Designing a minibinder against CheY

The target is the response receiver CheY from Geobacteraceae.

Target sequence: MEPARNPAKSINILFVEDDRYARELIPLMISNKFPGVAIILADNGESGLELCRANEFDIVITDINMPDMDGIRMAGEIRGLKPDAKIIVMSGYSEKCYFDQLQDIGITDYILKPVDTKLLFLAIGKFIDQVMLKRHRPAVIN

Starting binder sequence: SDEEERRRAELLYEALKKIYNRMQKKKKNGEDPGNADQVISLVRQLVEDEPSFARFLEYFEELRRQ

The two are predicted to dock like this:
């Protein structure tokens, strides 16, 4: 039926992280766990927002504590640009007081640092299932 | 497939080698090697599912102790 659009379209993930090692390692661990996802990297909040303006993403994973931008502000701007995107925030222990603000913005999940990859992969897997289910629906309800 | 899985594991292995070499070079130069604790935490979790990476855990822990 619809040939390449639904079954060939990858899940698109934006990964925003200023720490070089986390930015190099975590995306490869994600790709190893979920073959076929497409991951685009940003090393700061401003470039992450620019990528959101220019591209479609199913999932956005972002660090909240970045030197160039308030992560709460960034999450809010991403939600405004992409109302349907699933947003995962990675947050340090000292930033737990922001959880209510992040819920008010409508972030989808958050993971406390140091990153528990089992929790991260569970969240990603759940969102991939949701996206794939949407792609197989016979009718769209707007 | 098994070949695609092996290729992804090789990419991860090569990334860990690059990270280790970068951190080691920085320590030798008296520079800040970066967040070793985060790398060790991630590698420890990786080893739970893929024991072939256990040698990297040893390497990064030794590097941190220096």
């Amino acid at each position: 039926m619809e040939p390449a659009r639904n079954p060939a379209k990858s899940i698109n993930i934006l990964f925003v992280e200023d720490d070089r090692y986390a930015r190099e390692l975590i995306p490869l661990m994600i790709s190893n766990k979920f073959p076929g996802v497409a991951i685009i990297l940003a090393d700061n909040g401003e470039s992450g927002l620019e990528l959101c303006r220019a591209n479609e993403f199913d999932i956005v994973i972002t660090d909240i504590n970045m030197p160039d931008m308030d992560g709460i502000r960034m999450a809010g701007e991403i939600r405004g640009l992409k109302p349907d995107a699933k947003i995962i925030v990675m947050s340090g222990y000292s930033e737990k007081c922001y959880f209510d603000q992040l819920q008010d913005i409508g972030i989808t999940d958050y993971i406390l640092k140091p990153v528990d990859t089992k929790l991260l992969f569970l969240a990603i897997g759940k969102f991939i299932d949701q996206v794939m289910l949407k792609r197989h629906r016979p009718a769209v309800i707007n | 497939s098994d070949e695609e899985e092996r290729r992804r594991a090789e990419l991860l292995y090569e990334a860990l080698k690059k990270i280790y070499n970068r951190m080691q070079k920085k320590k030798k130069n008296g520079e800040d090697p970066g967040n070793a604790d985060q790398v060790i935490s991630l590698v420890r979790q990786l080893v739970e599912d893929e024991p072939s990476f256990a040698r990297f855990l040893e390497y990064f822990e030794e590097l941190r102790r220096q």

All structures here are computer models, so every effect on binding is a prediction rather than a measurement.

1. Q: What does L16Q/P33N/Q45A do to the starting binder? A: It is predicted to bind far more weakly, and the start remains the running best. Originally, binder L16 in helix 1 packs against target L25, loop residue P33 makes a backbone hydrogen bond to target Y21, and Q45 in helix 2 hydrogen bonds to target V115 and T117. The variant has no reliable pose, but putting a polar group against leucine and removing the glutamine amide could both be costly.

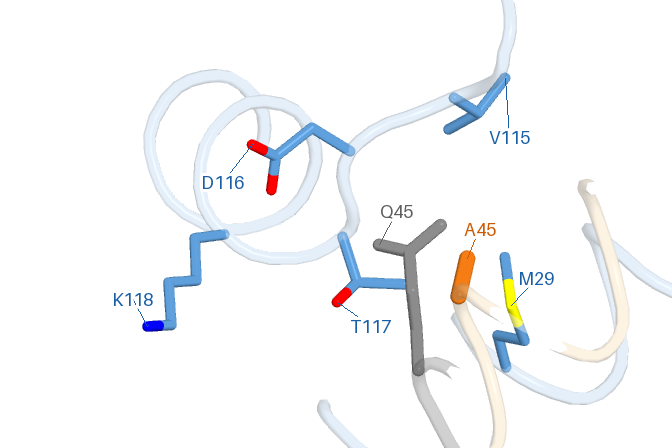
Q45A near target V115, D116 and T117, with the old side chain gray, the new one orange and target residues blue. The close-ups each come from a single predicted structure, whose polar contacts are dashed; the text counts only contacts that most of the models share.

2. Q: How does the start respond to L11P/K18R/R22I, all in helix 1? A: Predicted affinity rises, and this becomes the running best. Binder P11 packs against target L28, which leucine only grazed, and R18 forms a salt bridge with target E24, where lysine had no steady partner. Binder R22 had paired with E24 but sat near the like charge of target R20; I22 instead packs on target Y21. Binder I19 and L46 also gain packing on target L25 and M29, while R8 leaves target P35. More nonpolar contact may explain the gain, though no substitution is tested alone.

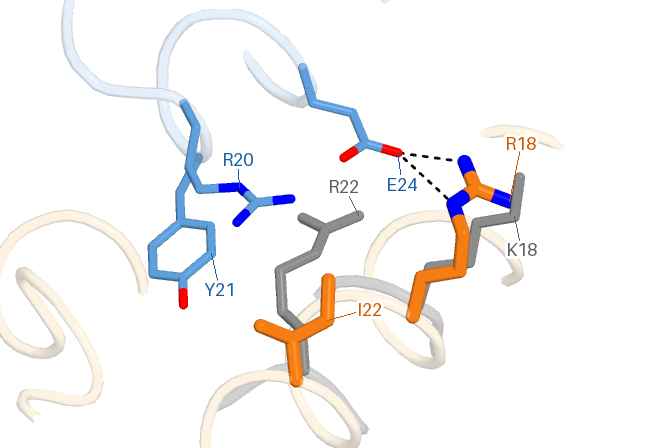
R22I and K18R with target R20, Y21 and E24.

3. Q: What happens when E10Q/N35D is added to design 2? A: The design ranks about the same and is not kept. Binder position 10 in helix 1 has no steady target contact either way, and loop position 35 only brushes target Y21, with asparagine also brushing target D19. Both seem too peripheral for these charge changes to matter much.

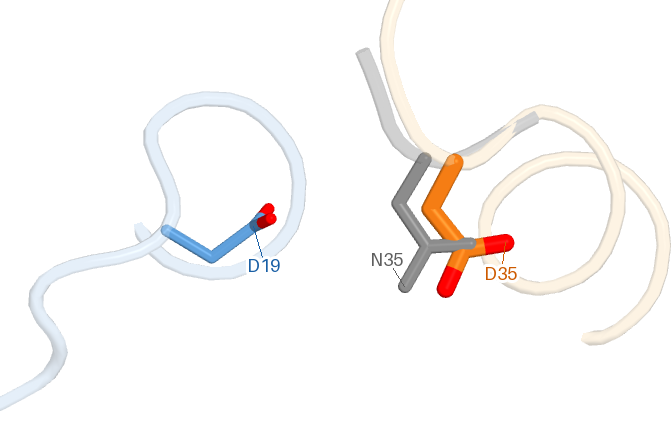
N35D with target D19.

4. Q: And R8I/G34Y/Q45H on design 2? A: It underperforms badly in silico and is dropped. Binder R8 in helix 1 and G34 in the loop had only grazed target N32 and Y21, while Q45 hydrogen bonded to target V115 and T117. No dependable pose emerges. Histidine may not reproduce the amide's geometry, or tyrosine may disturb a loop that needs glycine's flexibility.

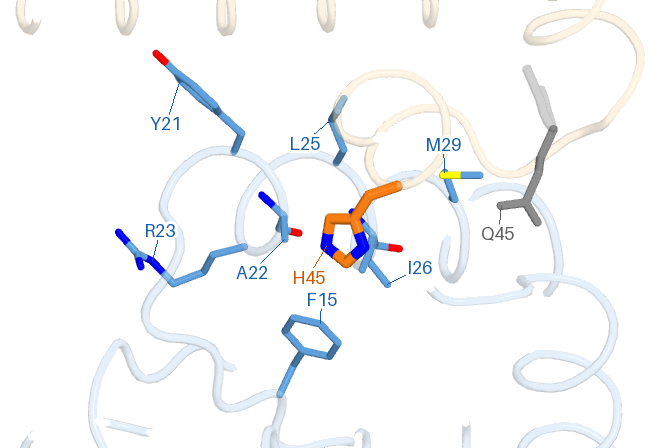
Q45H, overlaid on the earlier design's pose, with target Y21, A22, L25, I26 and M29.

5. Q: How does Q38H/Q45E/L46F, all in helix 2, compare with design 2? A: It ranks worse and is set aside. Binder E45 loses glutamine's hydrogen bonds and lies against target D116, placing negative charges together, a plausible penalty. Binder F46 keeps the contact with target M29 and extends to N32, while H38, like the glutamine before it, only skims the target. Binder I22 also loses its packing on target Y21.

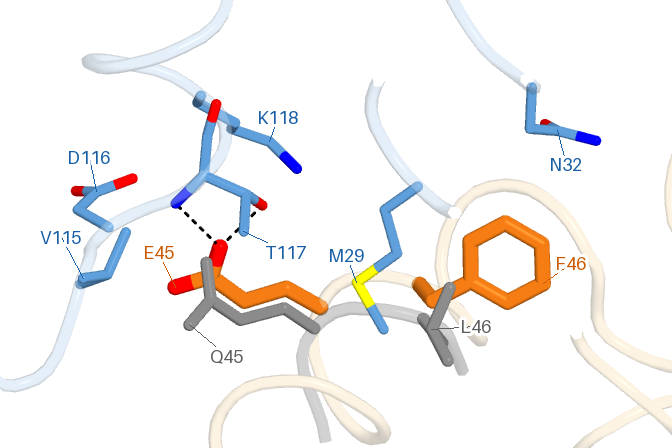
Q45E and L46F with target M29, N32, D116 and T117.

6. Q: What does M23Y/Q45R/L46F do to design 2? A: Predicted affinity falls sharply, so design 2 stands. Binder Y23 in helix 1 still packs on target Y21, and F46 on target M29. Binder R45 gains a salt bridge with target D116 but gives up the hydrogen bonds to V115 and T117. Complementary charge may be a poor replacement for those bonds, though the new aromatic rings could also contribute.

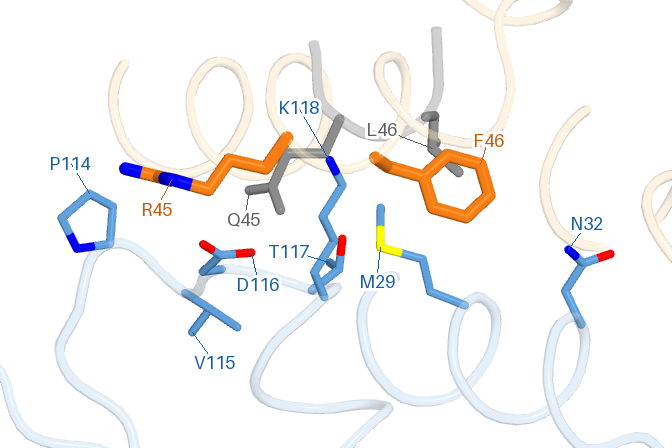
Q45R and L46F with target M29, V115, D116 and T117.

7. Q: What about L42R/L46R in helix 2 of design 2? A: This design ranks far worse and is discarded. Binder L42 had packed against target L25, I26 and M29, and L46 against M29. The variant cannot be placed with confidence, probably because burying charged arginines against this greasy surface strips them of water without offering a partner.

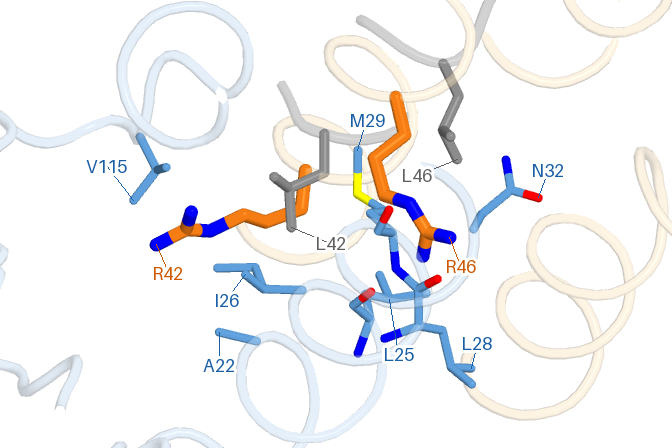
L42R and L46R, overlaid on the earlier design's pose, with target L25, I26 and M29.

8. Q: How does design 2 fare with R18K/M23N/P33L? A: It is predicted to bind much more weakly, in a different pose, and is not carried forward. Binder K18 lacks arginine's salt bridge with target E24. Binder N23 stays against target Y21 and adds a hydrogen bond to D19, while binder L33 packs on Y21 in place of proline's backbone hydrogen bond. Methionine and the rigid proline may have helped seat the binder around that tyrosine.

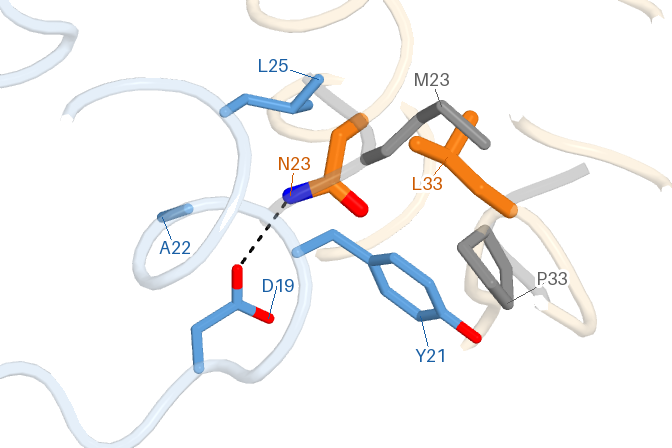
M23N and P33L, with the old binder overlaid on the new pose, near target D19, Y21, A22 and L25.

9. Q: What follows from L12V/L46A on design 2? A: Predicted affinity falls steeply, and the running best is unchanged. Binder V12 in helix 1 retains leucine's contacts with target L28 and M29, but A46 hardly reaches M29. Both side chains are smaller, so the likely cost is looser packing around the methionine.

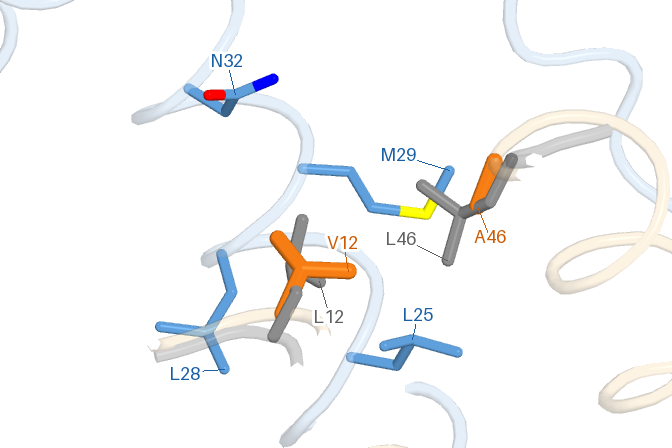
L12V and L46A with target L25, L28, M29 and N32.

10. Q: Where does L46I/F53L leave design 2? A: The new design outperforms it in silico and becomes the running best. Binder I46 packs on target M29 as leucine did, and loop position 53 has no steady target contact before or after. Binder R8 gains a backbone hydrogen bond with target N32, while binder L12 and L42 lose their packing on M29. These contacts do not clearly explain the improvement.

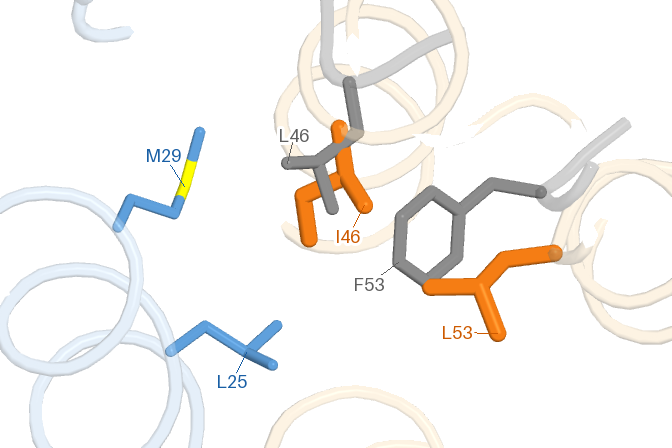
L46I and F53L with target L25 and M29.

11. Q: What does I22R/Q38L do to design 10? A: Predicted affinity holds about level, and design 10 stays. Binder R22 trades packing on target Y21 for a salt bridge with E24, again close to target R20, and binder R18 loses its own bridge to E24. Binder L38 replaces a hydrogen bond to target D19 with packing on D19 and A22. The exchanges may cancel, which cautions against crediting I22 alone for the gain in design 2.

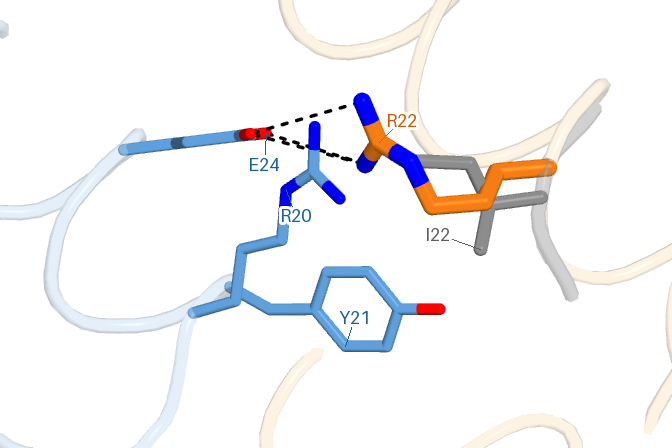
I22R with target R20, Y21 and E24.

12. Q: How does L16Y/R18K/L42M compare with design 10? A: It ranks far worse and is not kept. Binder L16 and L42 had both packed on target L25, with L42 also on I26, and R18 had paired with target E24. With no trustworthy pose, the cause is uncertain, but a bulky tyrosine and a flexible methionine may fit this patch less well than leucines.

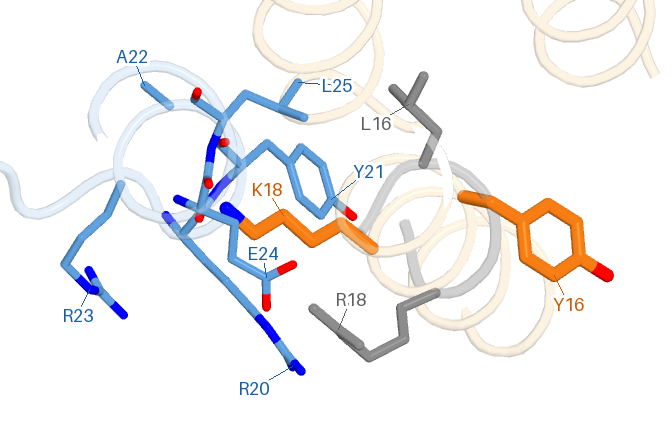
L16Y and R18K, overlaid on the earlier design's pose, with target R20, Y21, E24 and L25.

13. Q: What happens to design 10 with A15K/Q45N/I46L? A: It is predicted to bind more weakly and is dropped. Binder K15 in helix 1 packs on target E24, L25 and L28, which alanine scarcely touched, and L46 stays on target M29. The shorter binder N45 hydrogen bonds to target D116 and T117, leaving the V115 backbone to binder Q38. Binder R8 and P11 lose target N32 and L28, suggesting that the new contacts come at the price of shifting helix 1.

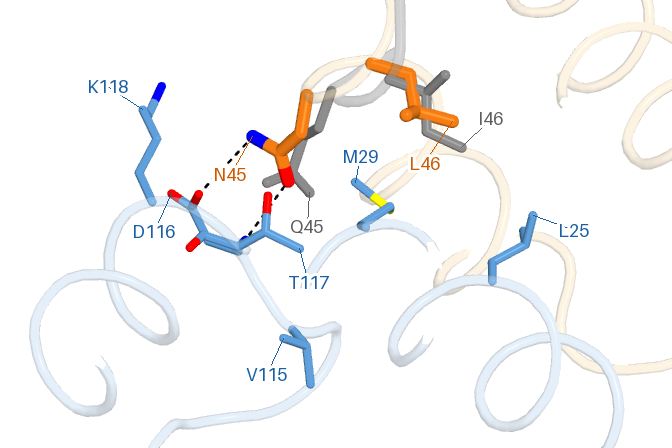
Q45N and I46L with target M29, V115, D116 and T117.

14. Q: And L12F/I19Y/Q45N on design 10? A: It underperforms by a wide margin in silico, so design 10 remains. Binder F12 reaches beyond target L28 to M29 and N32, and Y19 keeps target Y21 and L25 while adding a hydrogen bond to E24. Binder N45 bonds to target T117 but again cedes V115 to binder Q38. Meanwhile, binder R8 and P33 lose their backbone hydrogen bonds and P11 leaves target L28. The larger rings may push the binder out of its earlier fit.

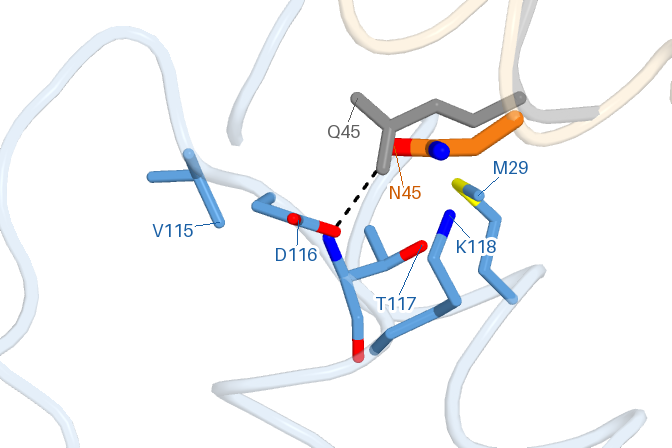
Q45N with target V115, D116 and T117.

15. Q: What is the effect of I19Y/I22D/Q38I on design 10? A: Predicted affinity falls a long way, and the substitutions are discarded. Binder Y19 again hydrogen bonds to target E24, D22 swaps packing on target Y21 for a salt bridge with R20, and I38 packs on target D19 without glutamine's hydrogen bond. Binder R18 loses its salt bridge, and K26 ends up near the like charge of target R20. As in design 14, binder P11 leaves target L28 and R8 loses its hydrogen bond, making tyrosine's bulk a suspect.

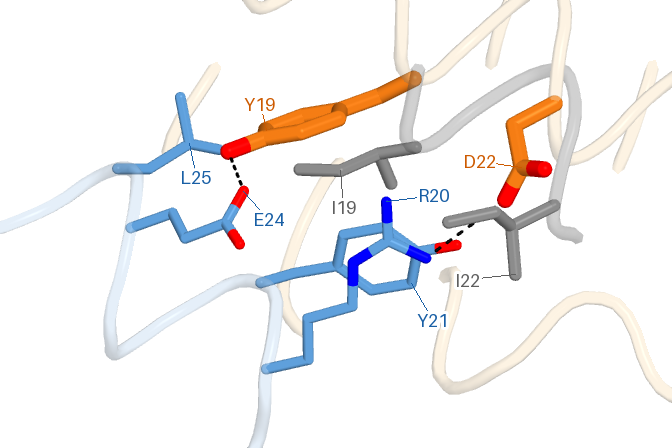
I19Y and I22D with target R20, Y21, E24 and L25.

16. Q: How does design 10 respond to R8L/Q45S? A: The result ranks worse and is set aside. Binder L8 preserves both the packing and the backbone hydrogen bond with target N32. Binder S45 still hydrogen bonds to target T117 but loses the backbone bonds to V115 and T117. Although binder S41 picks up V115, binder Q38 loses target D19. Serine's short reach seems the likelier cause.

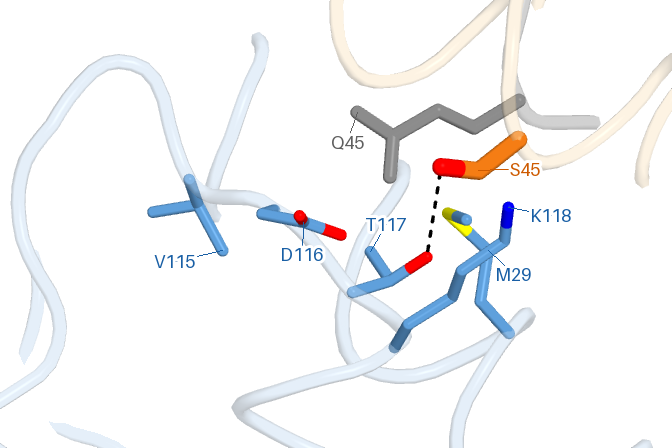
Q45S with target V115, D116 and T117.

17. Q: What does R18N/Q38A do to design 10? A: It ranks about the same, leaving the running best in place. Binder N18 only brushes target R20 and E24, losing the salt bridge, and A38 loses the hydrogen bond to target D19. These polar contacts appear dispensable, perhaps because water competes well for the same groups.

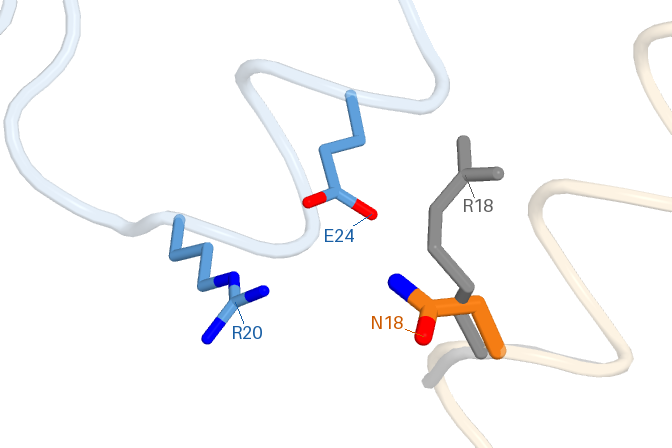
R18N with target R20 and E24.

The best overall is design 10, which carries L11P/K18R/R22I/L46I/F53L, ranks better than the start and has a confidently modelled interface.

Final binder sequence: SDEEERRRAEPLYEALKRIYNIMQKKKKNGEDPGNADQVISLVRQIVEDEPSLARFLEYFEELRRQ

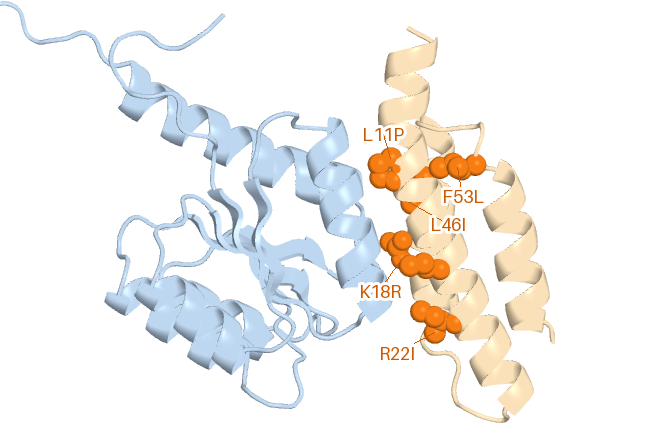
The whole final complex, with the target pale blue, the binder pale orange and the side chains that differ from the start as orange spheres.

So what does this target want? The predictions favor closely fitted nonpolar side chains over its helical patch of Y21, L25, I26, L28 and M29. Binder I19, I22, M23 and V39 pack on target Y21, with a backbone hydrogen bond from binder P33. Binder L16, I19 and L42 cover target L25, with L42 reaching I26. Binder P11 and L12 meet target L28, and binder I46 meets target M29.

At the neighboring target loop, the predictions favor glutamine at binder position 45, a neutral amide long enough to bond with both the V115 backbone and T117. Every design replacing it ranks lower, though always with other substitutions present. Binder E48 pairs with target K118, a contact never tested by substitution, while binder positions 18 and 38 appear more forgiving.

The predictions argue against arginines at binder positions 42 and 46, shrinking 12 and 46 together, tyrosine at 19, and replacing L16 or P33, with the same caution that these changes come in groups. An added salt bridge or hydrogen bond does not appear to repay disturbing the nonpolar fit or the bonds made by binder Q45.